The target is a glutaredoxin domain-containing protein from Pentapetalae.

Target sequence: MQKSVSCKSTWAAQPISSGSSSTSTSPTPQATTVEAAVSGNAVIVFGRSGCFMCHVARRLLLGHGVNPTVFEVGEKDEASVIEELTRIAAVDGTGVGLSVQFPVFFFGGKMFGGLEKVMGAHISGDLVPILREAGALWL

Starting binder sequence: NFFSKFKNRREFLRALEKEFERAYRKYKKSYSKREVDEFRELFRKLLAPFKKYGGGEISPEAQQAAQRLFEILIDAMEPQ

Here is the predicted structure of the unmutated complex.
């Protein structure tokens, strides 16, 4: 009896029971969940479960008037989520040459980068225009 | 506005380092080694943009932005 499920922390994910894996040639349920989360959120941060860096990221973006979606990734799911995020960035023609390390930020469905890049944009004053282009800020 | 008195980038960086060390000494017993390592790594990331550009004056905008990031980091270190 297989009772293990991977990455069920997403807001919209259905519980993955042993019966929901009937699509053996399709992407894994986790990959579908990650793709939906990227496309369905103007601002989303992928980070390790229990990592304080995600808390810092959320507080930084809240200071700009943005409440990001935070997708928490369990330790055993990290490799598969990184693979899917890398695929998404490569398909969109964005993020080529960027390594995926948690926390990683997606704005407007496109990979922006890690916490260093977000902090740099914040310090340079470029973060608000970036968030506005992503559809996260109306004014 | 403790940091606003430092107009030199080197002095500003040293002030940030001193304040982080004070917070670290105050809070390190409240956290695991892994969590403390994460705080140190985030502080290093905060400093990186300023080290990259060398010496000279720091703009008021960059100083204020760095101060805000530092405050966020320190607030995250305080136990609830």
């Amino acid at each position: 009896m297989q009772k293990s499920v991977s990455c069920k922390s997403t807001w919209a994910a259905q519980p993955i029971s042993s019966g929901s894996s009937s699509t053996s040639t399709s992407p894994t349920p986790q990959a579908t969940t990650v793709e939906a989360a990227v496309s369905g959120n103007a601002v989303i941060v992928f980070g390790r479960s229990g990592c304080f860096m995600c808390h810092v990221a959320r507080r930084l973006l809240l200071g700009h008037g943005v409440n990001p979606t935070v997708f928490e990734v369990g330790e055993k799911d990290e490799a598969s989520v990184i693979e899917e995020l890398t695929r998404i960035a490569a398909v969109d023609g964005t993020g080529v040459g960027l390594s995926v390390q948690f926390p990683v930020f997606f704005f407007g469905g496109k990979m922006f980068g890690g916490l260093e890049k977000v902090m740099g944009a914040h310090i340079s004053g470029d973060l608000v225009p970036i968030l506005r282009e992503a559809g996260a800020l109306w004014l | 506005n403790f940091f606003s008195k430092f107009k030199n980038r080197r002095e500003f960086l040293r002030a940030l380092e001193k304040e982080f060390e004070r917070a670290y000494r105050k809070y390190k017993k409240s956290y695991s080694k892994r969590e403390v390592d994460e705080f140190r790594e985030l502080f290093r990331k905060l400093l990186a943009p300023f080290k990259k550009y060398g010496g000279g004056e720091i703009s008021p905008e960059a100083q204020q932005a760095a101060q805000r990031l530092f405050e966020i980091l320190i607030d995250a270190m305080e136990p609830q």

All structures and binding outcomes here are computational predictions, and none comes from an assay.

## Variant 1: P49A

Looking at P49A, the predicted binding verdict is strongly favorable compared with the starting design. In the binder's second helix, Pro49 rests against the target's Ile123, whereas Ala49 meets target Met119. Proline strains a helix, so alanine may let this stretch settle better while offering a small nonpolar surface. This variant becomes the current lead.

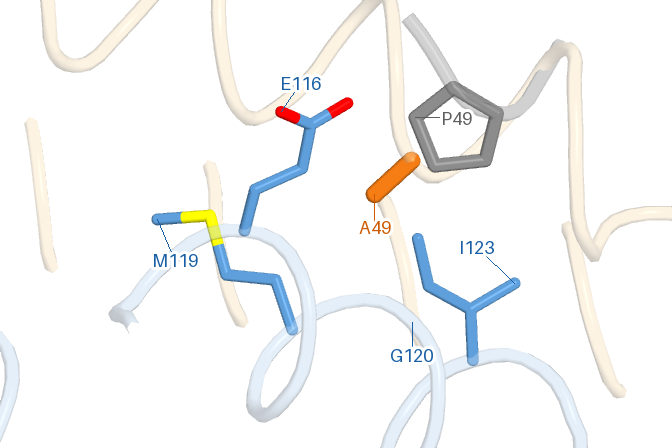
P49A near target Glu116, Met119, Gly120 and Ile123, with the old side chain gray, the new one orange and target residues blue. In every panel, a dashed line is a polar contact in that particular model; the discussion ignores those that don't recur across predictions.

## Variant 2: F50K

In this model, F50K appears to leave the binder much worse at binding the target. Phe50, also in helix 2, lies against target Ile123, but lysine finds no lasting partner. The pose shifts too, and binder Glu38 loses its hydrogen bond to the backbone of target Phe52. A charge seems a poor substitute for hydrophobic bulk here, and Phe50 stays.

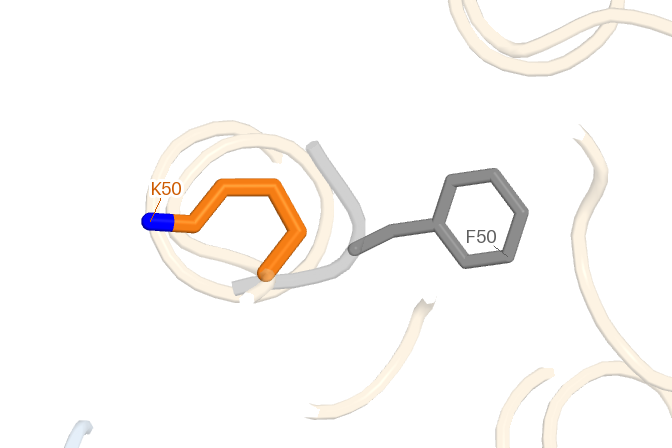
F50K, with the old binder overlaid on the new pose and no target residue near enough to show.

## Variant 3: A49E

The computed verdict on A49E is reduced binding. Position 49 trades target Met119 for Glu116 and Gly120. Binder Lys45 gains a salt bridge to Glu116 but lets go of target Met53. Setting one carboxylate beside another, while giving up nonpolar contact, plausibly costs more than the bridge returns. Ala49 is kept.

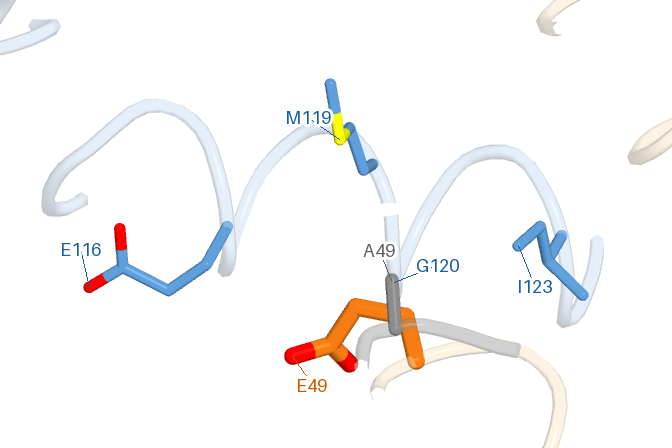
A49E beside target Glu116, Met119, Gly120 and Ile123.

## Variant 4: A65V

Against the current lead, A65V likely loses on binding by a wide margin. Ala65, in helix 3, nestles against target His122 and Ile123, and its backbone hydrogen-bonds to His122. With valine, the model cannot place the binder reliably. The probable explanation is that a branched side chain is too big for so close an approach, and the change is dropped.

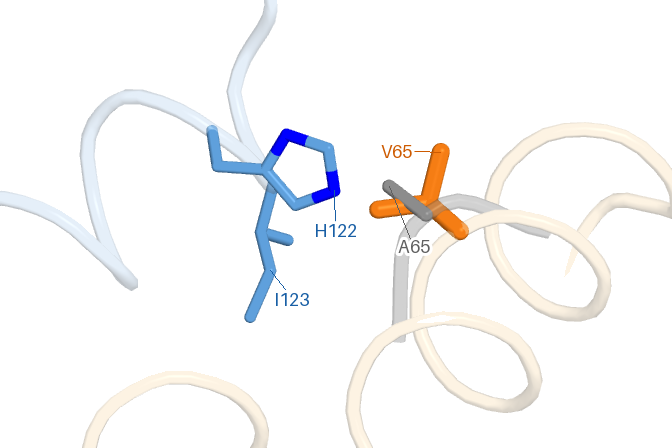
A65V with target His122 and Ile123.

## Variant 5: R34F

Relative to the current lead, R34F is predicted to bind far worse. Arg34 in helix 2 sits near the target's Arg48, and phenylalanine removes that pairing of like charges while only grazing Arg48. That sounds helpful, so the contacts do not explain the loss. Arg34 remains.

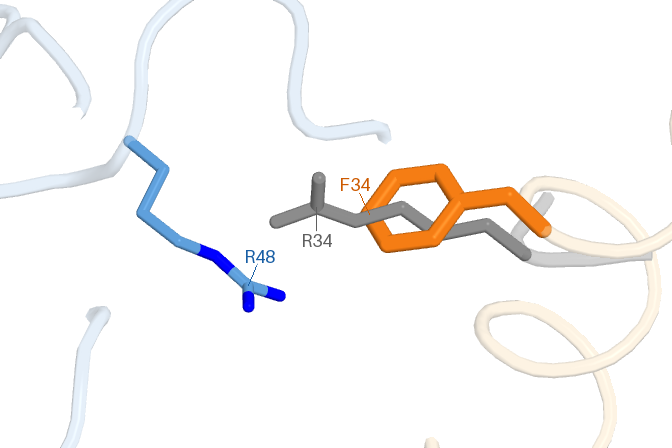
R34F next to target Arg48.

## Variant 6: R68D

For R68D, the modelled binding verdict is favorable. Both the old and new side chains at this helix 3 position only brush target His122, so no new contact accounts for the gain. A negative charge may simply suit a neighborhood that includes target Arg59. Asp68 joins Ala49 in the current lead.

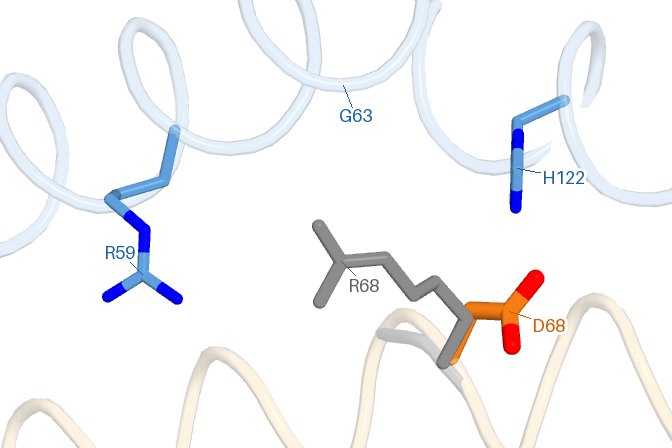
R68D with target Arg59, Gly63 and His122.

## Variant 7: F70L

In this model, F70L appears to leave the binder no better or worse at binding. Neither residue at this helix 3 position keeps contact with the target, and one hydrophobic side chain apparently stands in for the other. The current lead keeps Phe70.

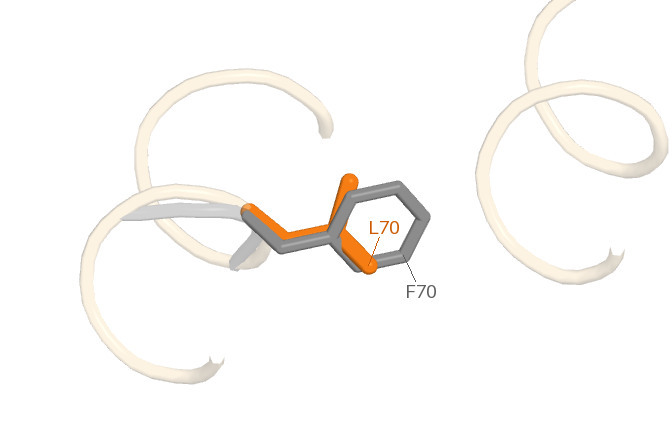
F70L, with no target residue within drawing range.

## Variant 8: G54A

The predicted verdict on G54A is sharply reduced binding. Gly54, in the loop after helix 2, makes a glancing contact with target Ile123 that alanine lacks. That seems too little to explain the drop. Glycine can adopt backbone angles that are awkward for other residues, and this turn may need them. Gly54 stays.

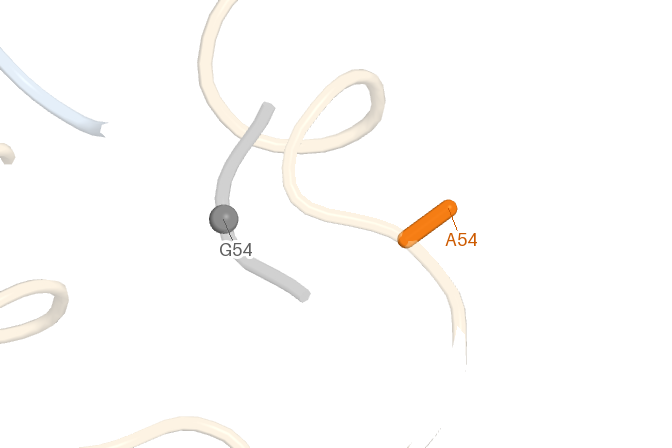
G54A, with the old binder superposed on the new pose and no target residue close enough to appear.

## Variant 9: L42A

Against the current lead, L42A likely ties on binding in the model. Leu42 in helix 2 touches target Phe52, Met53 and Val56, while alanine reaches only Phe52. Binder Tyr31 and Glu35 lose Phe52, but Leu73 and Ala76 move onto it, and Leu73 also meets Val56. This repacking may offset the lost bulk. Leu42 is retained.

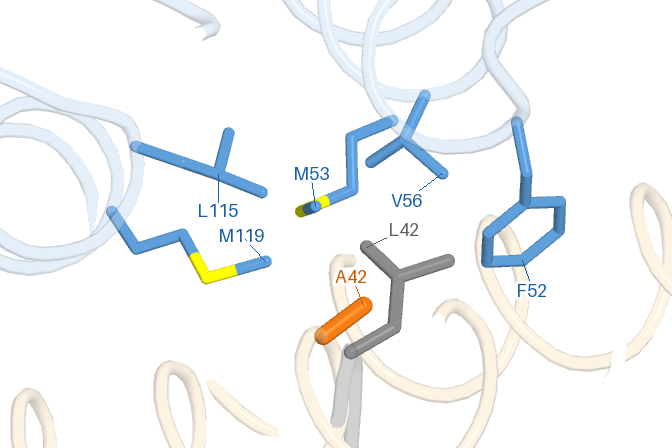
L42A among target Phe52, Met53, Val56, Leu115 and Met119.

## Variant 10: F39Y, Y53F and A76E

Relative to the current lead, F39Y with Y53F and A76E probably binds worse, as computed. In helix 2, Tyr39 keeps the contact with target Phe52, while binder position 53 moves from target Gly120 to Ile123 and Ser124. In helix 3, Glu76 meets target Val56 and forms a salt bridge with Arg59. Putting polar groups near the Phe52 and Val56 patch could be costly, but no single change can be blamed. None is carried forward.

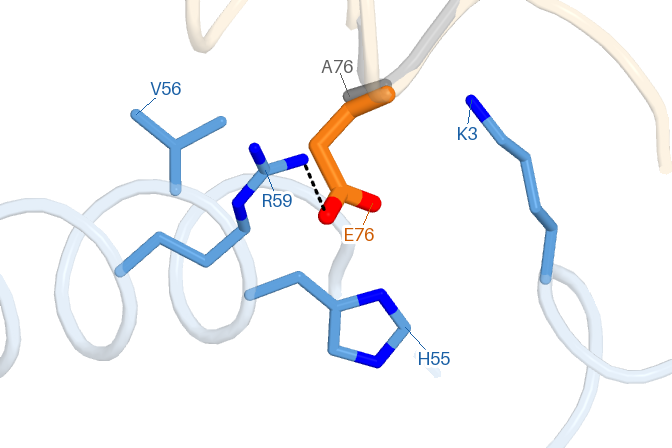
A76E with target Lys3, His55, Val56 and Arg59.

## Variant 11: D75E

With D75E, the predicted binding verdict is neutral. Either acid at this helix 3 position forms a salt bridge with target Arg59, suggesting that the pairing tolerates a longer side chain. Asp75 stays.

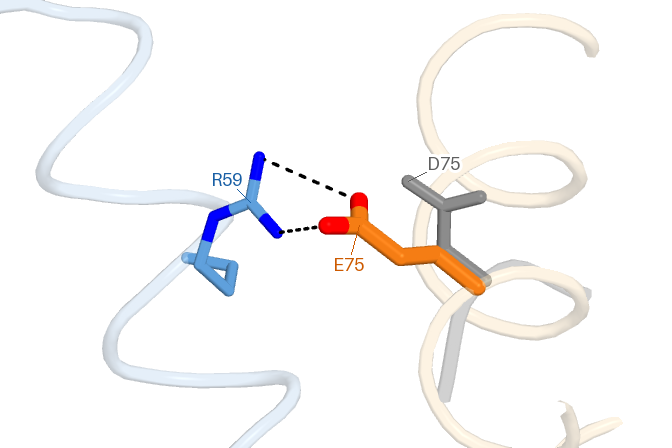
D75E facing target Arg59.

## Variant 12: E38Y

In this model, E38Y appears to make the binder far worse at binding. Glu38 in helix 2 hydrogen-bonds to the backbone of target Phe52. Tyrosine leans against Phe52 instead, and binder Tyr31 loses its own contact there. Aromatic packing seems unable to replace a bond that helps position the helix, so Glu38 is kept.

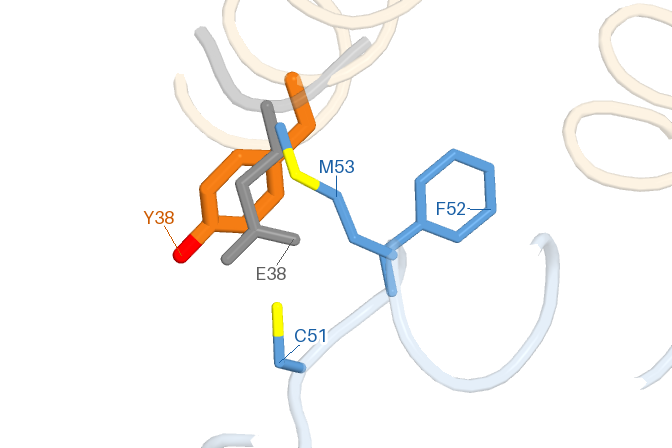
E38Y by target Cys51, Phe52 and Met53.

## Variant 13: E38F, F39L and E41D

The computed verdict on E38F, F39L and E41D together is greatly reduced binding. All lie in helix 2. Phe38 gives up the backbone hydrogen bond and lands on target Met53, Pro103 and Leu115. Leu39 leaves target Phe52 and only skims Met53, while the shorter Asp41 no longer reaches Met53. Binder Leu42 also slips off Phe52 and Val56. The missing hydrogen bond echoes E38Y, though any of these changes could contribute. All are discarded.

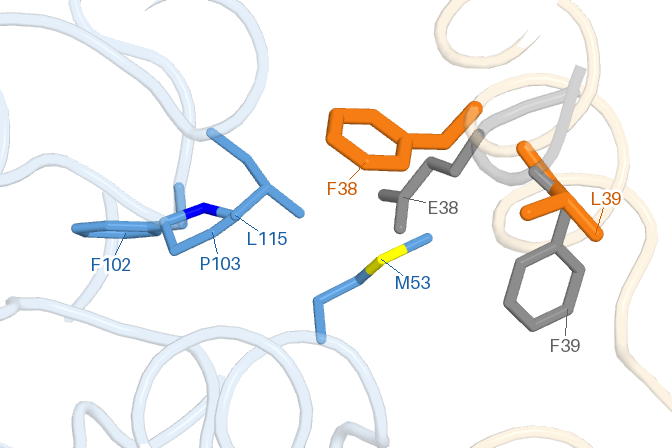
E38F and F39L near target Met53, Phe102, Pro103 and Leu115, with the old binder overlaid on the new pose.

## Variant 14: E35R

Against the current lead, E35R is expected to lose heavily on binding. Position 35 in helix 2 touches target Phe52 either way, but its neighbors rearrange. Binder Tyr31 and Phe39 lose Phe52, and Glu38 keeps touching it without the hydrogen bond. The longer, oppositely charged side chain probably disturbs the cradle around that ring. Glu35 remains.

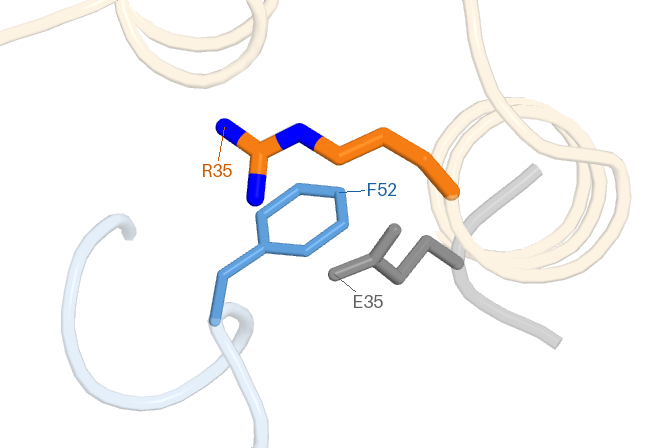
E35R against target Phe52.

## Variant 15: K45I, F50I and A76V

Relative to the current lead, the combination of K45I, F50I and A76V is predicted to bind better. In helix 2, Ile45 keeps the lysine's contacts with target Met53 and Leu115 and adds Glu116. Ile50 only grazes target Ile123, which binder Ala66 now touches. Val76 sits firmly against target Phe52, His55 and Val56, which alanine scarcely reached. Fuller nonpolar packing is a reasonable explanation, although the credit cannot be divided. All three changes enter the current lead.

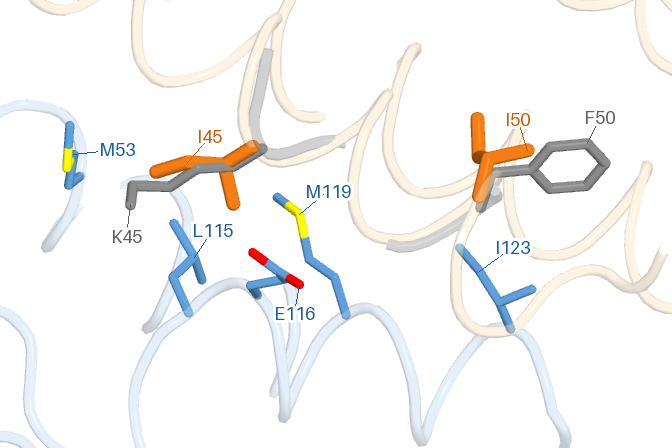
K45I and F50I with target Met53, Leu115, Glu116, Met119 and Ile123.

## Variant 16: I72M

Looking at I72M, the modelled binding verdict is neutral. Ile72 in helix 3 lies across target Val56, Arg59 and Leu60, and methionine keeps Arg59 and Leu60. A flexible hydrophobic chain seems to serve about as well, and Ile72 stays.

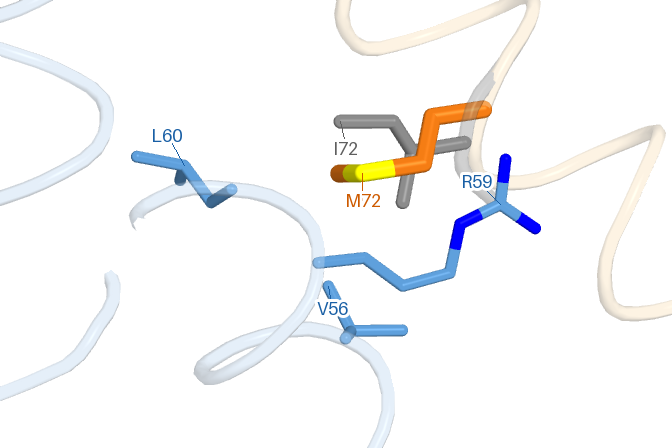
I72M over target Val56, Arg59 and Leu60.

## Variant 17: F20H, Y31A and Y53V

In this model, F20H with Y31A and Y53V appears to leave the binder worse at binding. Position 20 in helix 1 is away from the target before and after. Trimming loop residue Tyr31 removes its contact with target Phe52, which binder Phe39 and Leu42 also lose. Val53 shifts from target Gly120 to Ile123 and Ser124, and binder Lys52 gains a salt bridge to target Glu116. Looser packing around Phe52 may be responsible, or His20 may unsettle the binder's fold. The set is dropped.

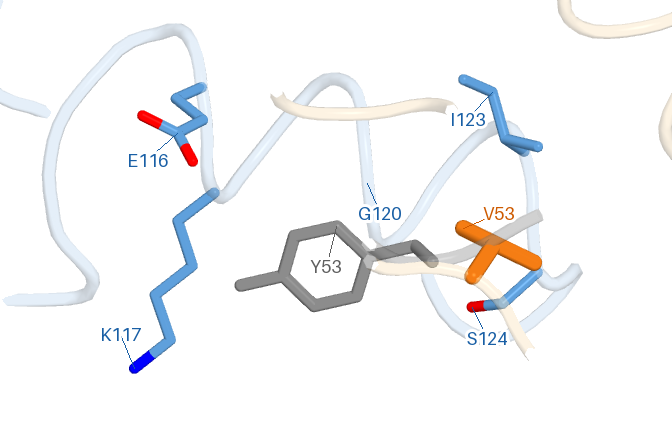
Y53V near target Glu116, Lys117, Gly120, Ile123 and Ser124.

## Variant 18: A65G

The predicted verdict on A65G is unchanged binding. Glycine gives up the packing against target His122 and Ile123 but keeps the backbone hydrogen bond to His122, and binder Asp68 gains a hydrogen bond to that histidine. Together with A65V, this suggests that staying small matters more than the methyl group. Ala65 is kept.

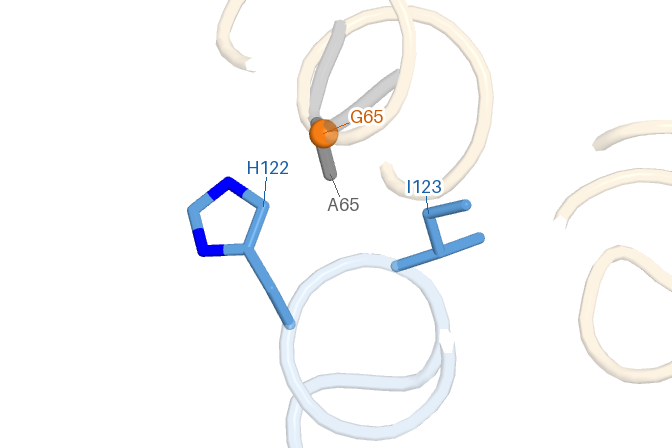
A65G beside target His122 and Ile123.

## What the target wants

The best design overall is variant 15, carrying K45I, P49A, F50I, R68D and A76V. It is predicted to bind far better than the start, with a confidently modelled interface.

Final binder sequence: NFFSKFKNRREFLRALEKEFERAYRKYKKSYSKREVDEFRELFRILLAAIKKYGGGEISPEAQQAAQDLFEILIDVMEPQ

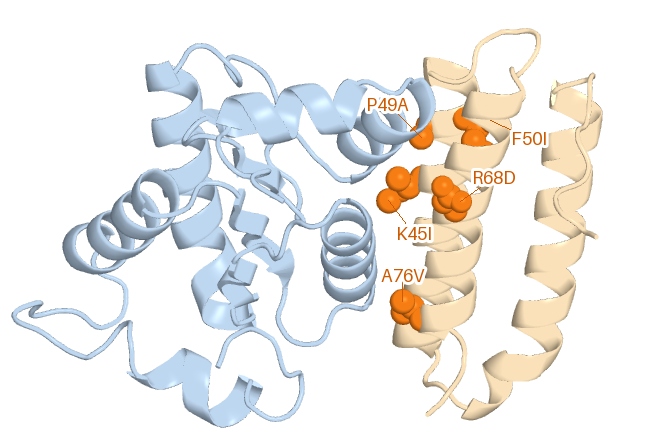
The final complex, with the target pale blue, the binder pale orange and side chains that differ from the start as orange spheres.

The predictions favor a largely nonpolar face built from binder helices 2 and 3. Binder Tyr31, Glu35, Phe39, Leu42 and Val76 surround target Phe52, with Glu38 hydrogen-bonding to its backbone. Binder Ile45, Leu46, Ala49, Leu69 and Ile72 cover the hydrophobic surface of target Met53, Val56, Leu60, Leu115, Met119 and Ile123.

The model also prefers alanine at binder position 49, glycine at 54, and alanine or glycine at 65, where the backbone bonds to target His122. Either acid at 75 pairs with target Arg59, and aspartate does better than arginine at 68. Positions 42, 70 and 72 tolerate the nonpolar swaps tried.

The predictions argue against aromatics at binder position 38, arginine at 35, phenylalanine at 34, proline or glutamate at 49, lysine at 50, and extra bulk at 54 or 65. Each variant that gains a salt bridge is predicted to bind worse overall, so a new charge pair seems a poor trade for disturbed packing.